# Fitting an antibody to a transposon-transfer assisting protein

How do you grip a small protein that mixes oily side chains with exposed backbone and ends in an acidic tail? Nonpolar groups favour burial, while polar groups need partners to replace the water they give up. That is the problem posed by our target, a bacterial transposon-transfer assisting protein.

Here is the target: MKNFTVEEINLMCCFNTSSRKRLIDDMKSVTLNDMDGEIAELMYKTVRKLEAMTDAEFEELYIMPDGMVDD

Here is the starting antibody Fv: VH: QVQLQESGPGLVKPSETLSLTCTVSGGSSSIRYWTWIRQPPGKGLEWIGYISKSGSTKYNPSLKSRVTISVDTSKSQFSLKLSSVTAADTAVYYCATTPTGGGSNNLEIDVWGHGTTVTVSS VL: DIQMTQSPSSVSASVGDRVTITCRASQGIIFKLAWYQQKPGKAPKLLIYAAFRLQSGVPSRFSGSGSGTDFTLTISSLQPEDFATYYCQQYYNTPYTFGQGTKVEIK

A model of the two together, with the target as the first chain:
């Protein structure tokens, strides 16, 4: 099972998480021209992890923001 | 469409408890978080806190010991109680909500009430 | 607590001008930033969430950009109905905090 860091989970929550393909497409659509270098690296690394997994593996993930899990 | 309206006394004496109610209409089942925000006269916005669908609360630490937020789903209402008020608590108070859905787990505040002015004065 | 600092405090501009407002967070918030518009006597209205996403029903002349600590709201061609005060707000960590506001006035 692929593990995502807390930062990677928080990042993914800003995008469409309804499917692996939609999440990847949504994250790639963001213009990087004025993006902070640390955030750009986090984006790149997260997309690579998503690309390396299957749709079935993605559907097993629980993607919730920064530990606020009230629902 | 979700609509929100605040209600409660406009004048509260120092040291007493401010008590406001927000009435929700237009389909409250699409709400994930119920939030209170205030704005002192001529100043900016201050987040007071929220309550989630499961009843979990988060409050601004600057107000934490004085704040209680609750929801009554049977009446489509949620409330704010702020104890031991002073003149510094004079503000316009807004109730607001965060919707479910939209394909992401963002916590943006989408729907706001009209605001109600509360004056703390002896 | 995460402090949000907006710049400028006010701007006076003509209809048709491009207006840029900046917001700086005291620590990194990734993209967890919203922009609100508030007109006198009215509640704030959500314009932008997730730093760059336009809320439904908001005119396309509004756009947001930035990440981490530095964020920008842009109005590409100012209209008479855009005269208002604009607030940024972080929702990365509680307490959620707002910038102090930027008042946009029509010349």
């Amino acid at each position: 099972m692929k593990n995502f860091t807390v930062e990677e989970i928080n990042l993914m929550c800003c995008f469409n998480t309804s499917s692996r393909k939609r999440l990847i497409d949504d994250m790639k659509s963001v213009t990087l021209n004025d993006m902070d270098g640390e955030i750009a690296e986090l984006m790149y690394k997260t997309v690579r992890k998503l690309e390396a997994m299957t749709d079935a593996e993605f559907e097993e993930l629980y993607i919730m923001p920064d530990g606020m899990v009230d629902d | 469409q979700v609509q929100l309206q605040e209600s409660g006394p406009g004048l509260v004496k120092p040291s007493e408890t401010l008590s406001l109610t927000c009435t929700v209409s237009g389909g409250s089942s699409s709400i994930r978080y119920w939030t209170w925000i205030r704005q002192p006269p001529g100043k900016g916005l201050e987040w007071i806190g929220y309550i989630s669908k499961s009843g979990s609360t988060k409050y601004n630490p600057s107000l934490k010991s004085r704040v209680t937020i609750s929801v009554d789903t049977s009446k489509s209402q949620f409330s704010l109680k702020l104890s031991s008020v002073t003149a510094a608590d004079t503000a316009v108070y807004y109730c607001a909500t965060t919707p479910t859905g939209g394909g992401s787990n963002n916590l943006e505040i989408d729907v706001w009430g009209h605001g109600t002015t509360v004056t703390v004065s002896s | 607590d995460i402090q949000m600092t907006q710049s400028p405090s006010s701007v006076s501009a003509s209809v048709g001008d491009r207006v840029t407002i900046t917001c700086r967070a005291s620590q990194g918030i990734i993209f967890k930033l919203a922009w609100y518009q508030q007109k006198p006597g009215k509640a704030p209205k959500l314009l932008i969430y997730a730093a760059f996403r336009l809320q439904s029903g908001v005119p396309s002349r509004f756009s947001g950009s930035g990440s981490g600590t530095d964020f920008t709201l842009t109005i590409s061609s100012l209209q008479p109905e855009d005269f208002a005060t604009y607030y940024c707000q972080q929702y990365y960590n509680t307490p959620y905090t707002f910038g102090q506001g930027t008042k946009v006035e029509i010349k």

The structures are modelled, so every effect on binding is a prediction rather than a measurement. H: and L: mark the antibody's heavy and light chains, unprefixed residues belong to the target, and numbering is sequential along each chain.

At the outset, the light chain covers Leu11, Val30, Met35 and Ile39, while CDR-H3 pairs with the backbone of Cys13 and Thr17. A script chooses the edits, and each trial is compared with the working design, the best so far.

## Trial 1: CDR-L1 and CDR-L2

Per the model, L:Phe31 to Ile with L:Arg53 to Lys probably leaves recognition of the target intact. Isoleucine keeps Leu11 but trades Met35 and Ile39 for Cys14 and Phe15. Lysine preserves the Asp26 salt bridge and meets Phe15, losing a hydrogen bond to the Cys14 backbone, which H:Asn106 now engages. Conserving greasiness and charge may suffice. Neither edit is kept.

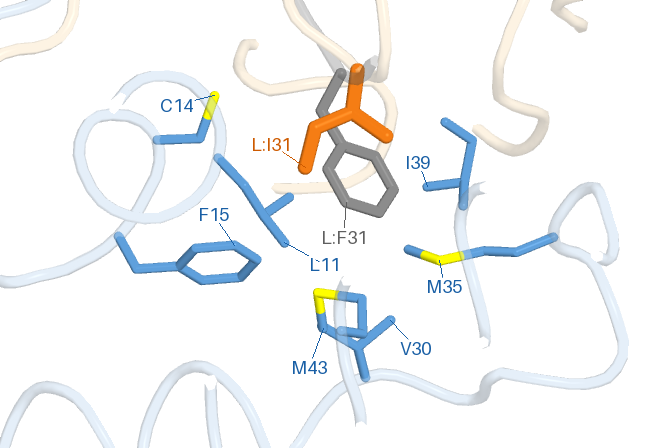
L:Phe31 to Ile near Leu11, Cys14, Phe15, Met35 and Ile39, with the old side chain gray, the new one orange and the target blue. Here and below, any dashes link polar atoms that lie close in one sampled model; the text goes by what most predictions agree on, which may be fewer bonds.

## Trial 2: CDR-L3

Under the L:Tyr96 to Leu variant, interaction with the target is predicted to be essentially unaffected. Neither side chain holds a steady target contact, so there seems little to lose. We keep tyrosine.

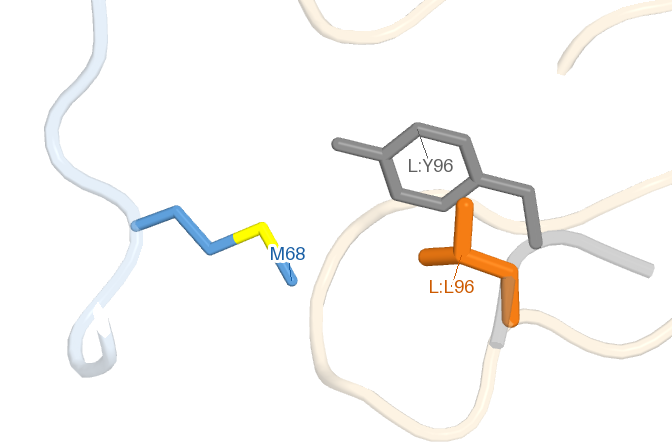
L:Tyr96 to Leu, shown with Met68.

## Trial 3: CDR-H3

Here is the call for H:Gly103 to Ser with H:Asn105 to His: predicted binding is flat. Serine retains the Thr17 backbone pairing, adds further bonding there and touches Asn16. Histidine keeps asparagine's contacts with Cys13, Ile63 and Pro65 and adds Met64. The extra contacts bring no clear benefit, and we move on without them.

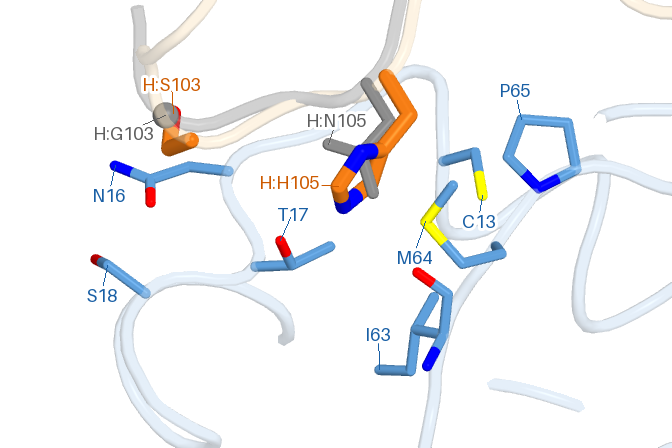
H:Gly103 to Ser and H:Asn105 to His, with Cys13, Asn16, Thr17, Met64 and Pro65.

## Trial 4: CDR-H3

Per the model, H:Gly103 to His probably leaves recognition much as it was. The ring rests against Asn16 and Ser18, and the Thr17 pairing survives. This position seems to work through its main chain, which glycine, serine and histidine all supply. Glycine stays.

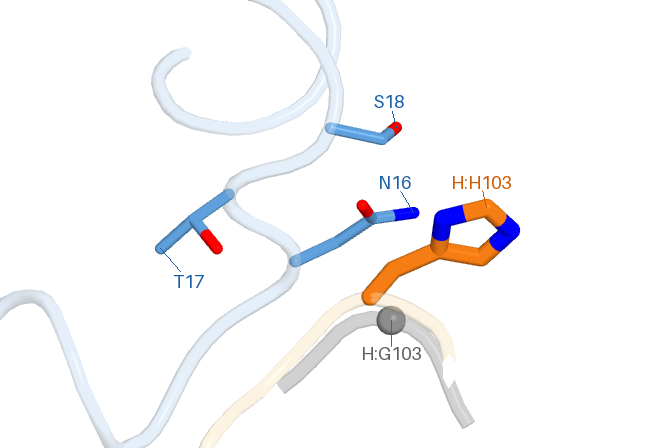
H:Gly103 to His beside Asn16, Thr17 and Ser18.

## Trial 5: CDR-H1 and CDR-H2

With H:Tyr33 to Phe and H:Ser54 to Gly, interaction should be about the same in the model. Tyrosine only grazes Met68, and neither its replacement nor either residue at H:54 has a steady partner. Both hydroxyls appear dispensable in this pose, but the working design stands.

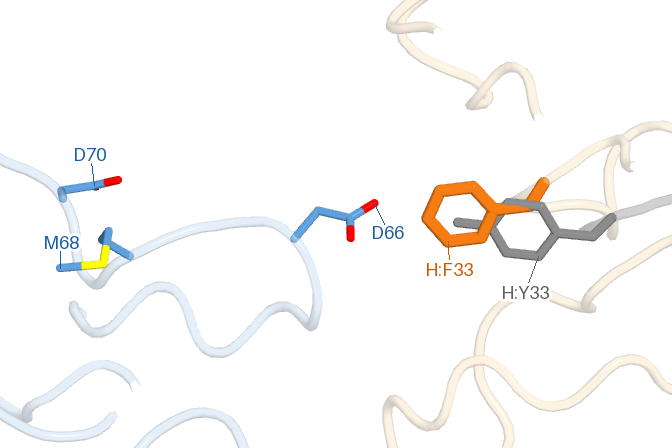
H:Tyr33 to Phe, with Asp66, Met68 and Asp70.

## Trial 6: CDR-L1

The call for L:Phe31 to Ser: predicted binding is sharply down. Phenylalanine nestles against Leu11, Met35 and Ile39, whereas the serine variant yields no reliable pose, so its contacts are unknown. Since isoleucine is tolerated in trial 1, the likely requirement is hydrophobic bulk, which a small polar residue lacks. We retain phenylalanine.

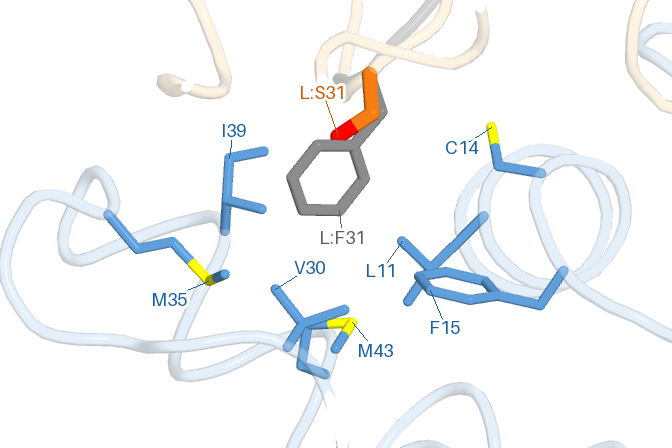
L:Phe31 to Ser, overlaid on the earlier design's pose, near Leu11, Met35 and Ile39.

## Trial 7: CDR-H3

Per the model, H:Asn105 to Lys probably enhances recognition greatly. Lysine keeps the Cys13 backbone pairing and the packing on Cys13 and Pro65, adds Met64, and exchanges a hydrogen bond to the Ile63 backbone for one to Thr17. Histidine also reaches Met64 in trial 3, so that contact seems insufficient. Lysine's flexible reach and positive charge may suit this acidic target. It enters the working design.

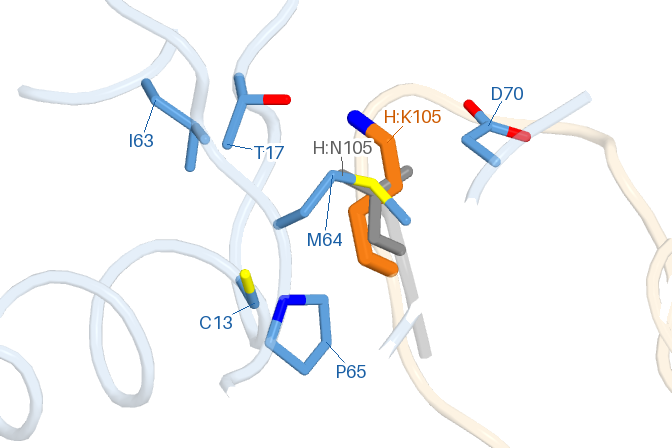
H:Asn105 to Lys among Cys13, Thr17, Ile63, Met64 and Pro65.

## Trial 8: CDR-H2

Under the H:Ser56 to Ala variant, interaction is expected to be little affected. A glancing touch on Val69 becomes packing, but a methyl group presumably buries too little to matter. Serine remains.

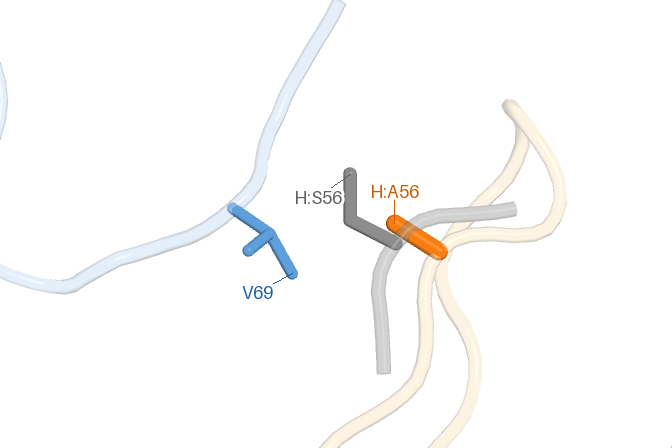
H:Ser56 to Ala next to Val69.

## Trial 9: CDR-L3

Here is the call for L:Thr94 to Leu: predicted binding is up. Threonine has no steady partner, while the longer leucine reaches Gly67 in the tail. H:Arg32 now meets Met68, H:Tyr50 bonds to the Gly67 backbone and H:Ser52 to Asp70, although H:Lys105 loses Thr17 and Met64. Leucine may provide a nonpolar ledge that settles the tail against the heavy chain. We carry it forward.

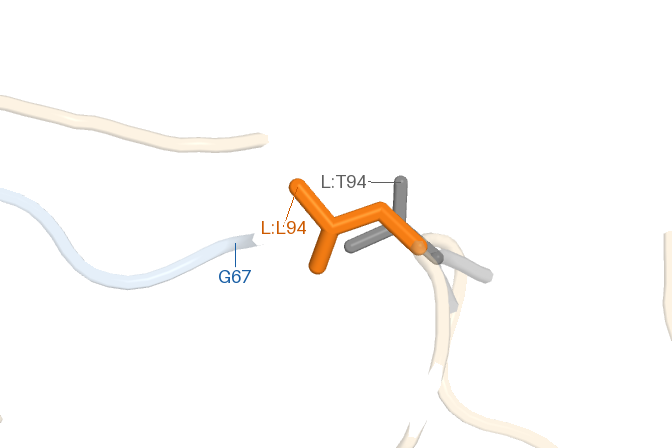
L:Thr94 to Leu beside Gly67.

## Trial 10: CDR-H1 and CDR-H3

Per the model, H:Arg32 to Lys with H:Gly102 to Tyr probably impairs recognition severely. Lysine loses arginine's Met68 packing and Asp71 salt bridge. Tyrosine lies against Met64, where glycine had merely brushed Asn16, and H:Tyr33, H:Tyr50 and H:Ser52 lose tail contacts. Replacing a flexible glycine with a ring may disturb the loop, but we cannot separate the edits. Both are dropped.

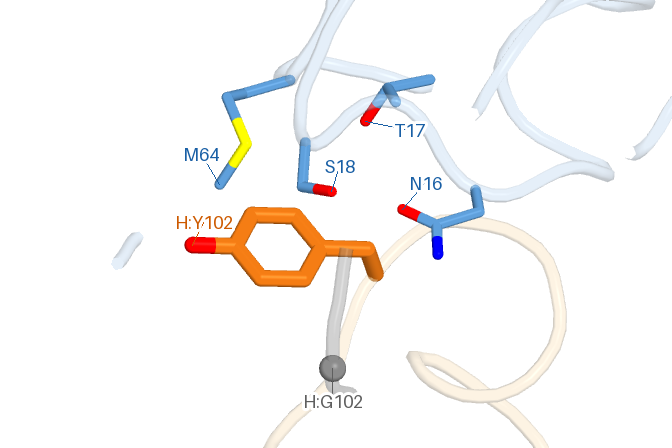
H:Gly102 to Tyr, with Asn16, Thr17, Ser18 and Met64.

## Trial 11: CDR-L3

Under the L:Leu94 to Gly variant, interaction is predicted to be strongly disfavoured. The Gly67 contact disappears and the tail shifts: H:Tyr50 moves to Val69, and H:Ser52 loses its Asp70 bond. Glycine offers no packing surface and may loosen the loop, which supports the ledge interpretation. Leucine stays.

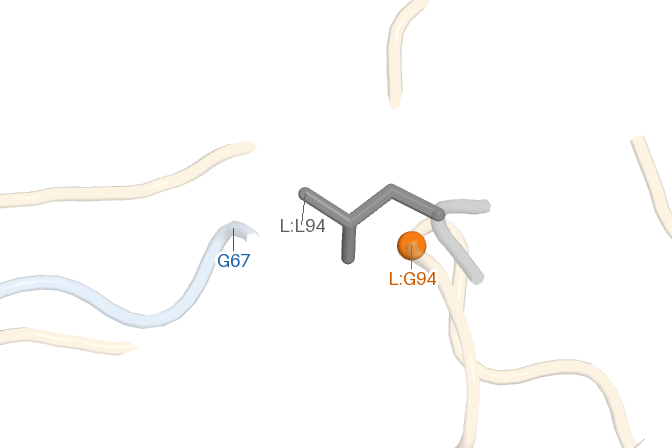
L:Leu94 to Gly, shown with Gly67.

## Trial 12: CDR-L3

The call for L:Tyr92 to Arg: modelled binding is up. Tyrosine hydrogen-bonds to Glu7 and leans on Asn10. Arginine keeps the Asn10 packing and forms salt bridges with Glu7 and Asp66. Its positive charge plausibly helps by linking a helix and the tail through their carboxylates. Arginine joins the working design.

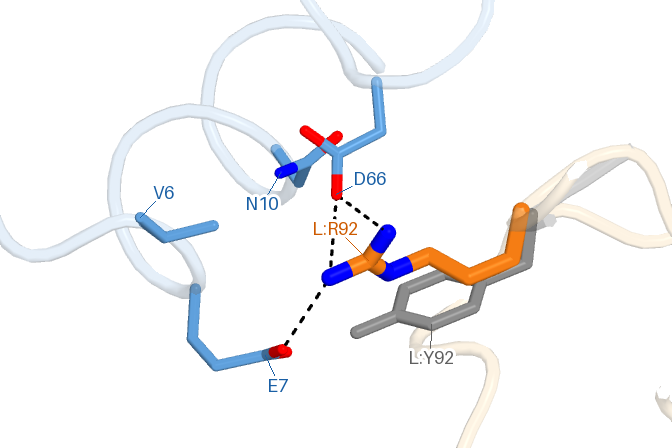
L:Tyr92 to Arg among Val6, Glu7, Asn10 and Asp66.

## Trial 13: CDR-H1

Per the model, H:Tyr33 to Gly probably impairs recognition. By now tyrosine lies against Met68 and Val69 and bonds to the Val69 backbone. Glycine does none of this, and H:Tyr50 and H:Ser56 also lose bonds to the tail. Unlike phenylalanine in trial 5, glycine removes the ring, which likely supports the tail in this pose. We keep tyrosine.

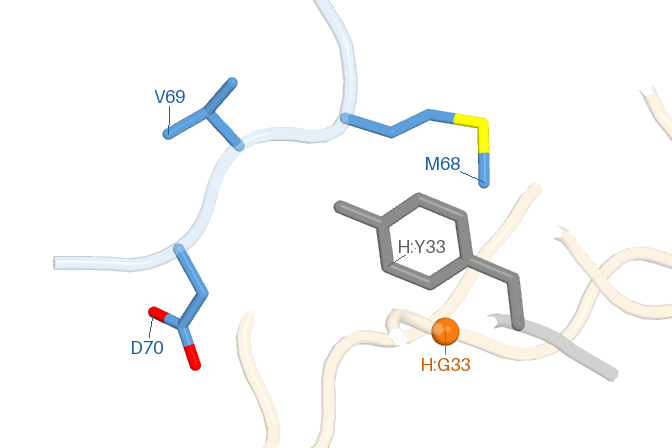
H:Tyr33 to Gly, with Met68, Val69 and Asp70.

## Trial 14: CDR-H2 and CDR-H3

With H:Ser52 to Asp and H:Leu107 to Phe, interaction is expected to be heavily disfavoured. Aspartate loses serine's hydrogen bond and packing with Asp70. Phenylalanine contacts Pro65 and Gly67 in place of leucine's Met68, and H:Tyr33 releases Val69. Repulsion between carboxylates is a plausible cause, though the bulkier ring could also displace the tail. Neither edit is adopted.

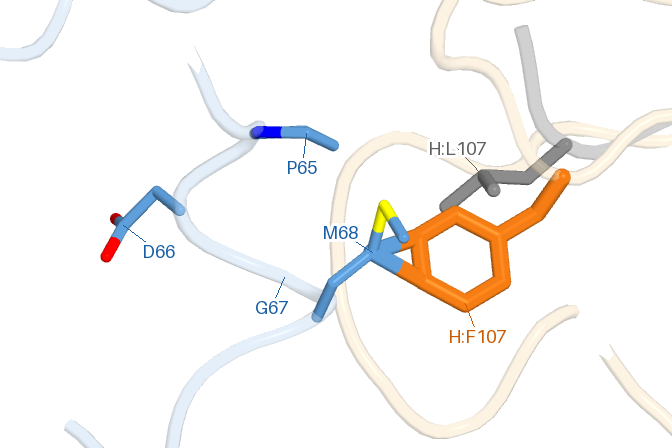
H:Leu107 to Phe near Pro65, Asp66, Gly67 and Met68.

## Trial 15: CDR-H2

Here is the call for H:Ser56 to Ala in the current background: predicted binding is flat. Serine now bonds to Asp70 as well as touching Val69, and alanine keeps only the latter. That hydrogen bond seems worth little, perhaps because water can replace it. Serine is retained.

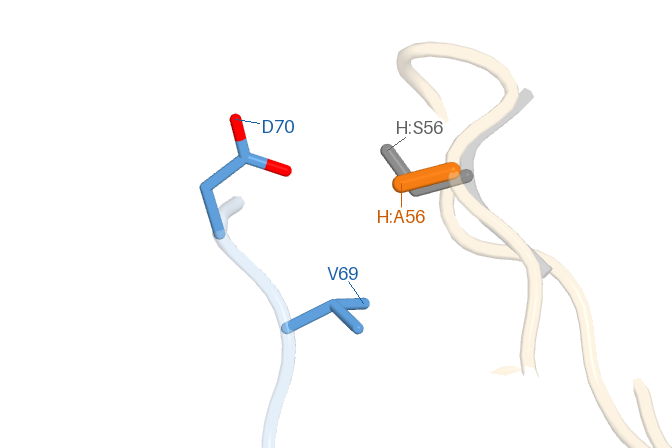
H:Ser56 to Ala beside Val69 and Asp70.

## Trial 16: CDR-H1 and CDR-L3

Per the model, H:Arg32 to Lys with L:Tyr96 to Trp probably enhances recognition. Locally, the contacts do not explain this. Lysine gives up Met68 and the Asp71 salt bridge, only skimming Met64 and Val69. Tryptophan loses tyrosine's bond to the Gly67 backbone and just brushes Met68.

Elsewhere, H:Ser52 switches from Asp70 to Asp71, which also accepts hydrogen bonds from the backbones of H:Lys53 and H:Ser54. This reseating of the tail may explain the gain. Both edits go forward, and neither can take sole credit. Evidently lysine at H:32, also present in trial 10, is not always harmful.

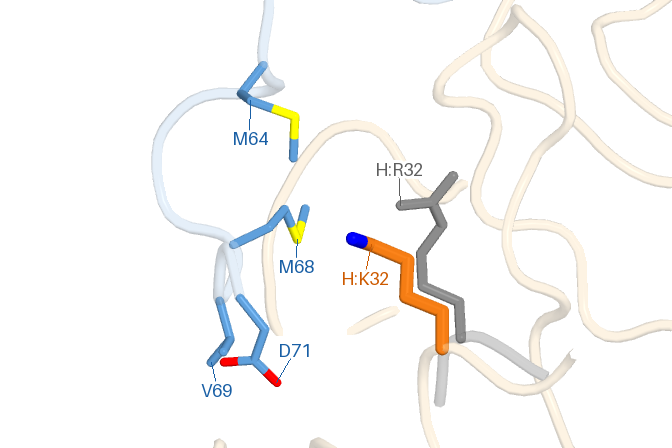
H:Arg32 to Lys, with Met64, Met68, Val69 and Asp71.

## Trial 17: CDR-L1

Under the L:Lys32 to Leu variant, interaction is predicted to be strongly disfavoured. Lysine bonds to the Asn10 backbone and packs against Asn10 and Cys14, while leucine retains only Cys14. Heavy-chain bonds to Val69 and Asp71 also vanish. This spot apparently needs the charged, hydrogen-bonding tip as well as a hydrocarbon stem, so lysine stays.

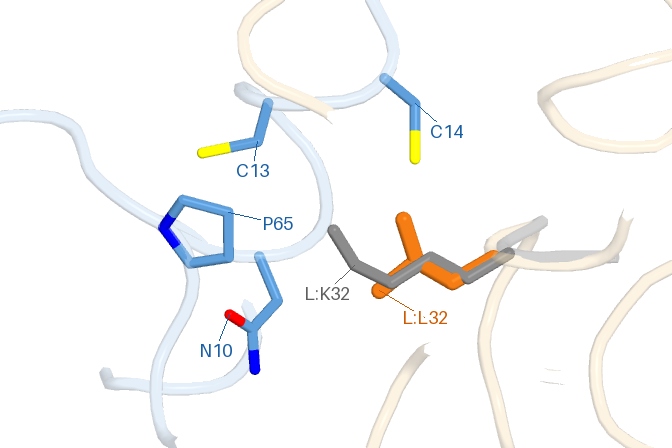
L:Lys32 to Leu near Asn10, Cys13, Cys14 and Pro65.

## Trial 18: CDR-H1 and CDR-H2

The call for H:Tyr33 to Phe with H:Tyr50 to Leu: predicted binding is down. Each tyrosine packs on Val69 and bonds to its backbone. Without the hydroxyls, phenylalanine settles on Met68 and leucine scarcely reaches it. Losing the shared hold on Val69 probably hurts, but phenylalanine is tolerated in trial 5's earlier pose, and we cannot apportion the loss. Both tyrosines remain.

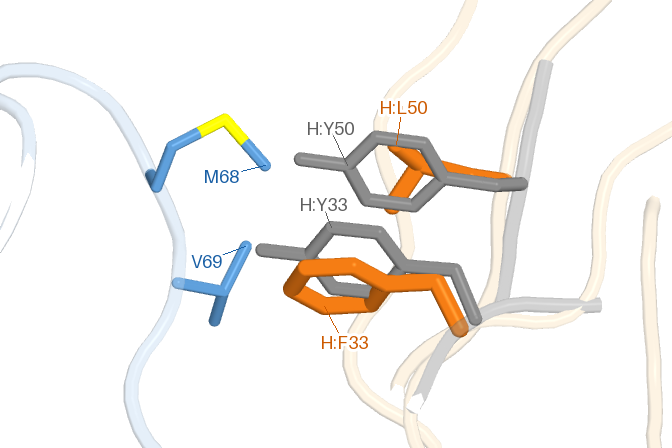
H:Tyr33 to Phe and H:Tyr50 to Leu, with Met68 and Val69.

## What this target asks of a binder

The best design overall comes from trial 16. It carries H:Arg32 to Lys, H:Asn105 to Lys, L:Tyr92 to Arg, L:Thr94 to Leu and L:Tyr96 to Trp. Its modelled interface is confident, and its predicted binding is far better than at the start.

Here is its sequence: VH: QVQLQESGPGLVKPSETLSLTCTVSGGSSSIKYWTWIRQPPGKGLEWIGYISKSGSTKYNPSLKSRVTISVDTSKSQFSLKLSSVTAADTAVYYCATTPTGGGSKNLEIDVWGHGTTVTVSS VL: DIQMTQSPSSVSASVGDRVTITCRASQGIIFKLAWYQQKPGKAPKLLIYAAFRLQSGVPSRFSGSGSGTDFTLTISSLQPEDFATYYCQQYRNLPWTFGQGTKVEIK

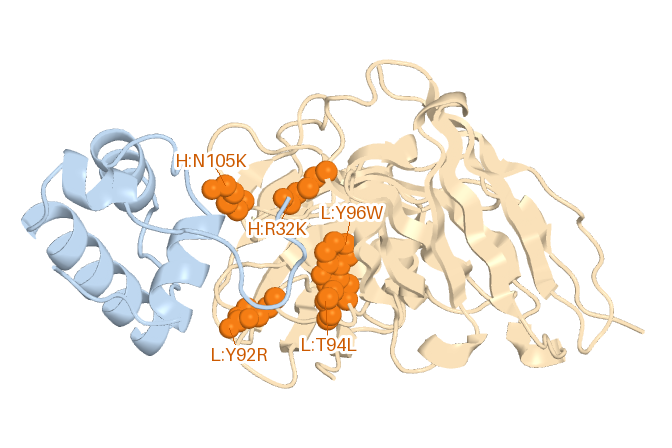
The final complex, with the target pale blue, the binder pale orange and side chains that differ from the start as orange spheres.

The predictions favour hydrophobic bulk at L:31, against Leu11, Phe15, Met35 and Ile39. They favour long, positive side chains at L:32 by Asn10, at H:105 by Cys13 and Thr17, and at L:92 between Glu7 and Asp66, with a cation at L:53 facing Asp26. CDR-H3 pairs with the target's backbone, leaving some freedom of side chain at H:103.

Along the tail, they favour leucine at L:94, now against Met68, tyrosines at H:33 and H:50 holding Val69, and neutral hydrogen-bond donors around H:52 for Asp71. Lysine at H:32 and tryptophan at L:96 are supported only as a pair.

They argue against a small polar residue at L:31, glycine at H:33 or L:94, and a purely nonpolar side chain at L:32. More tentatively, since these come from paired edits, they disfavour an acid at H:52, rings at H:102 or H:107, and removing both tyrosine hydroxyls that hold Val69.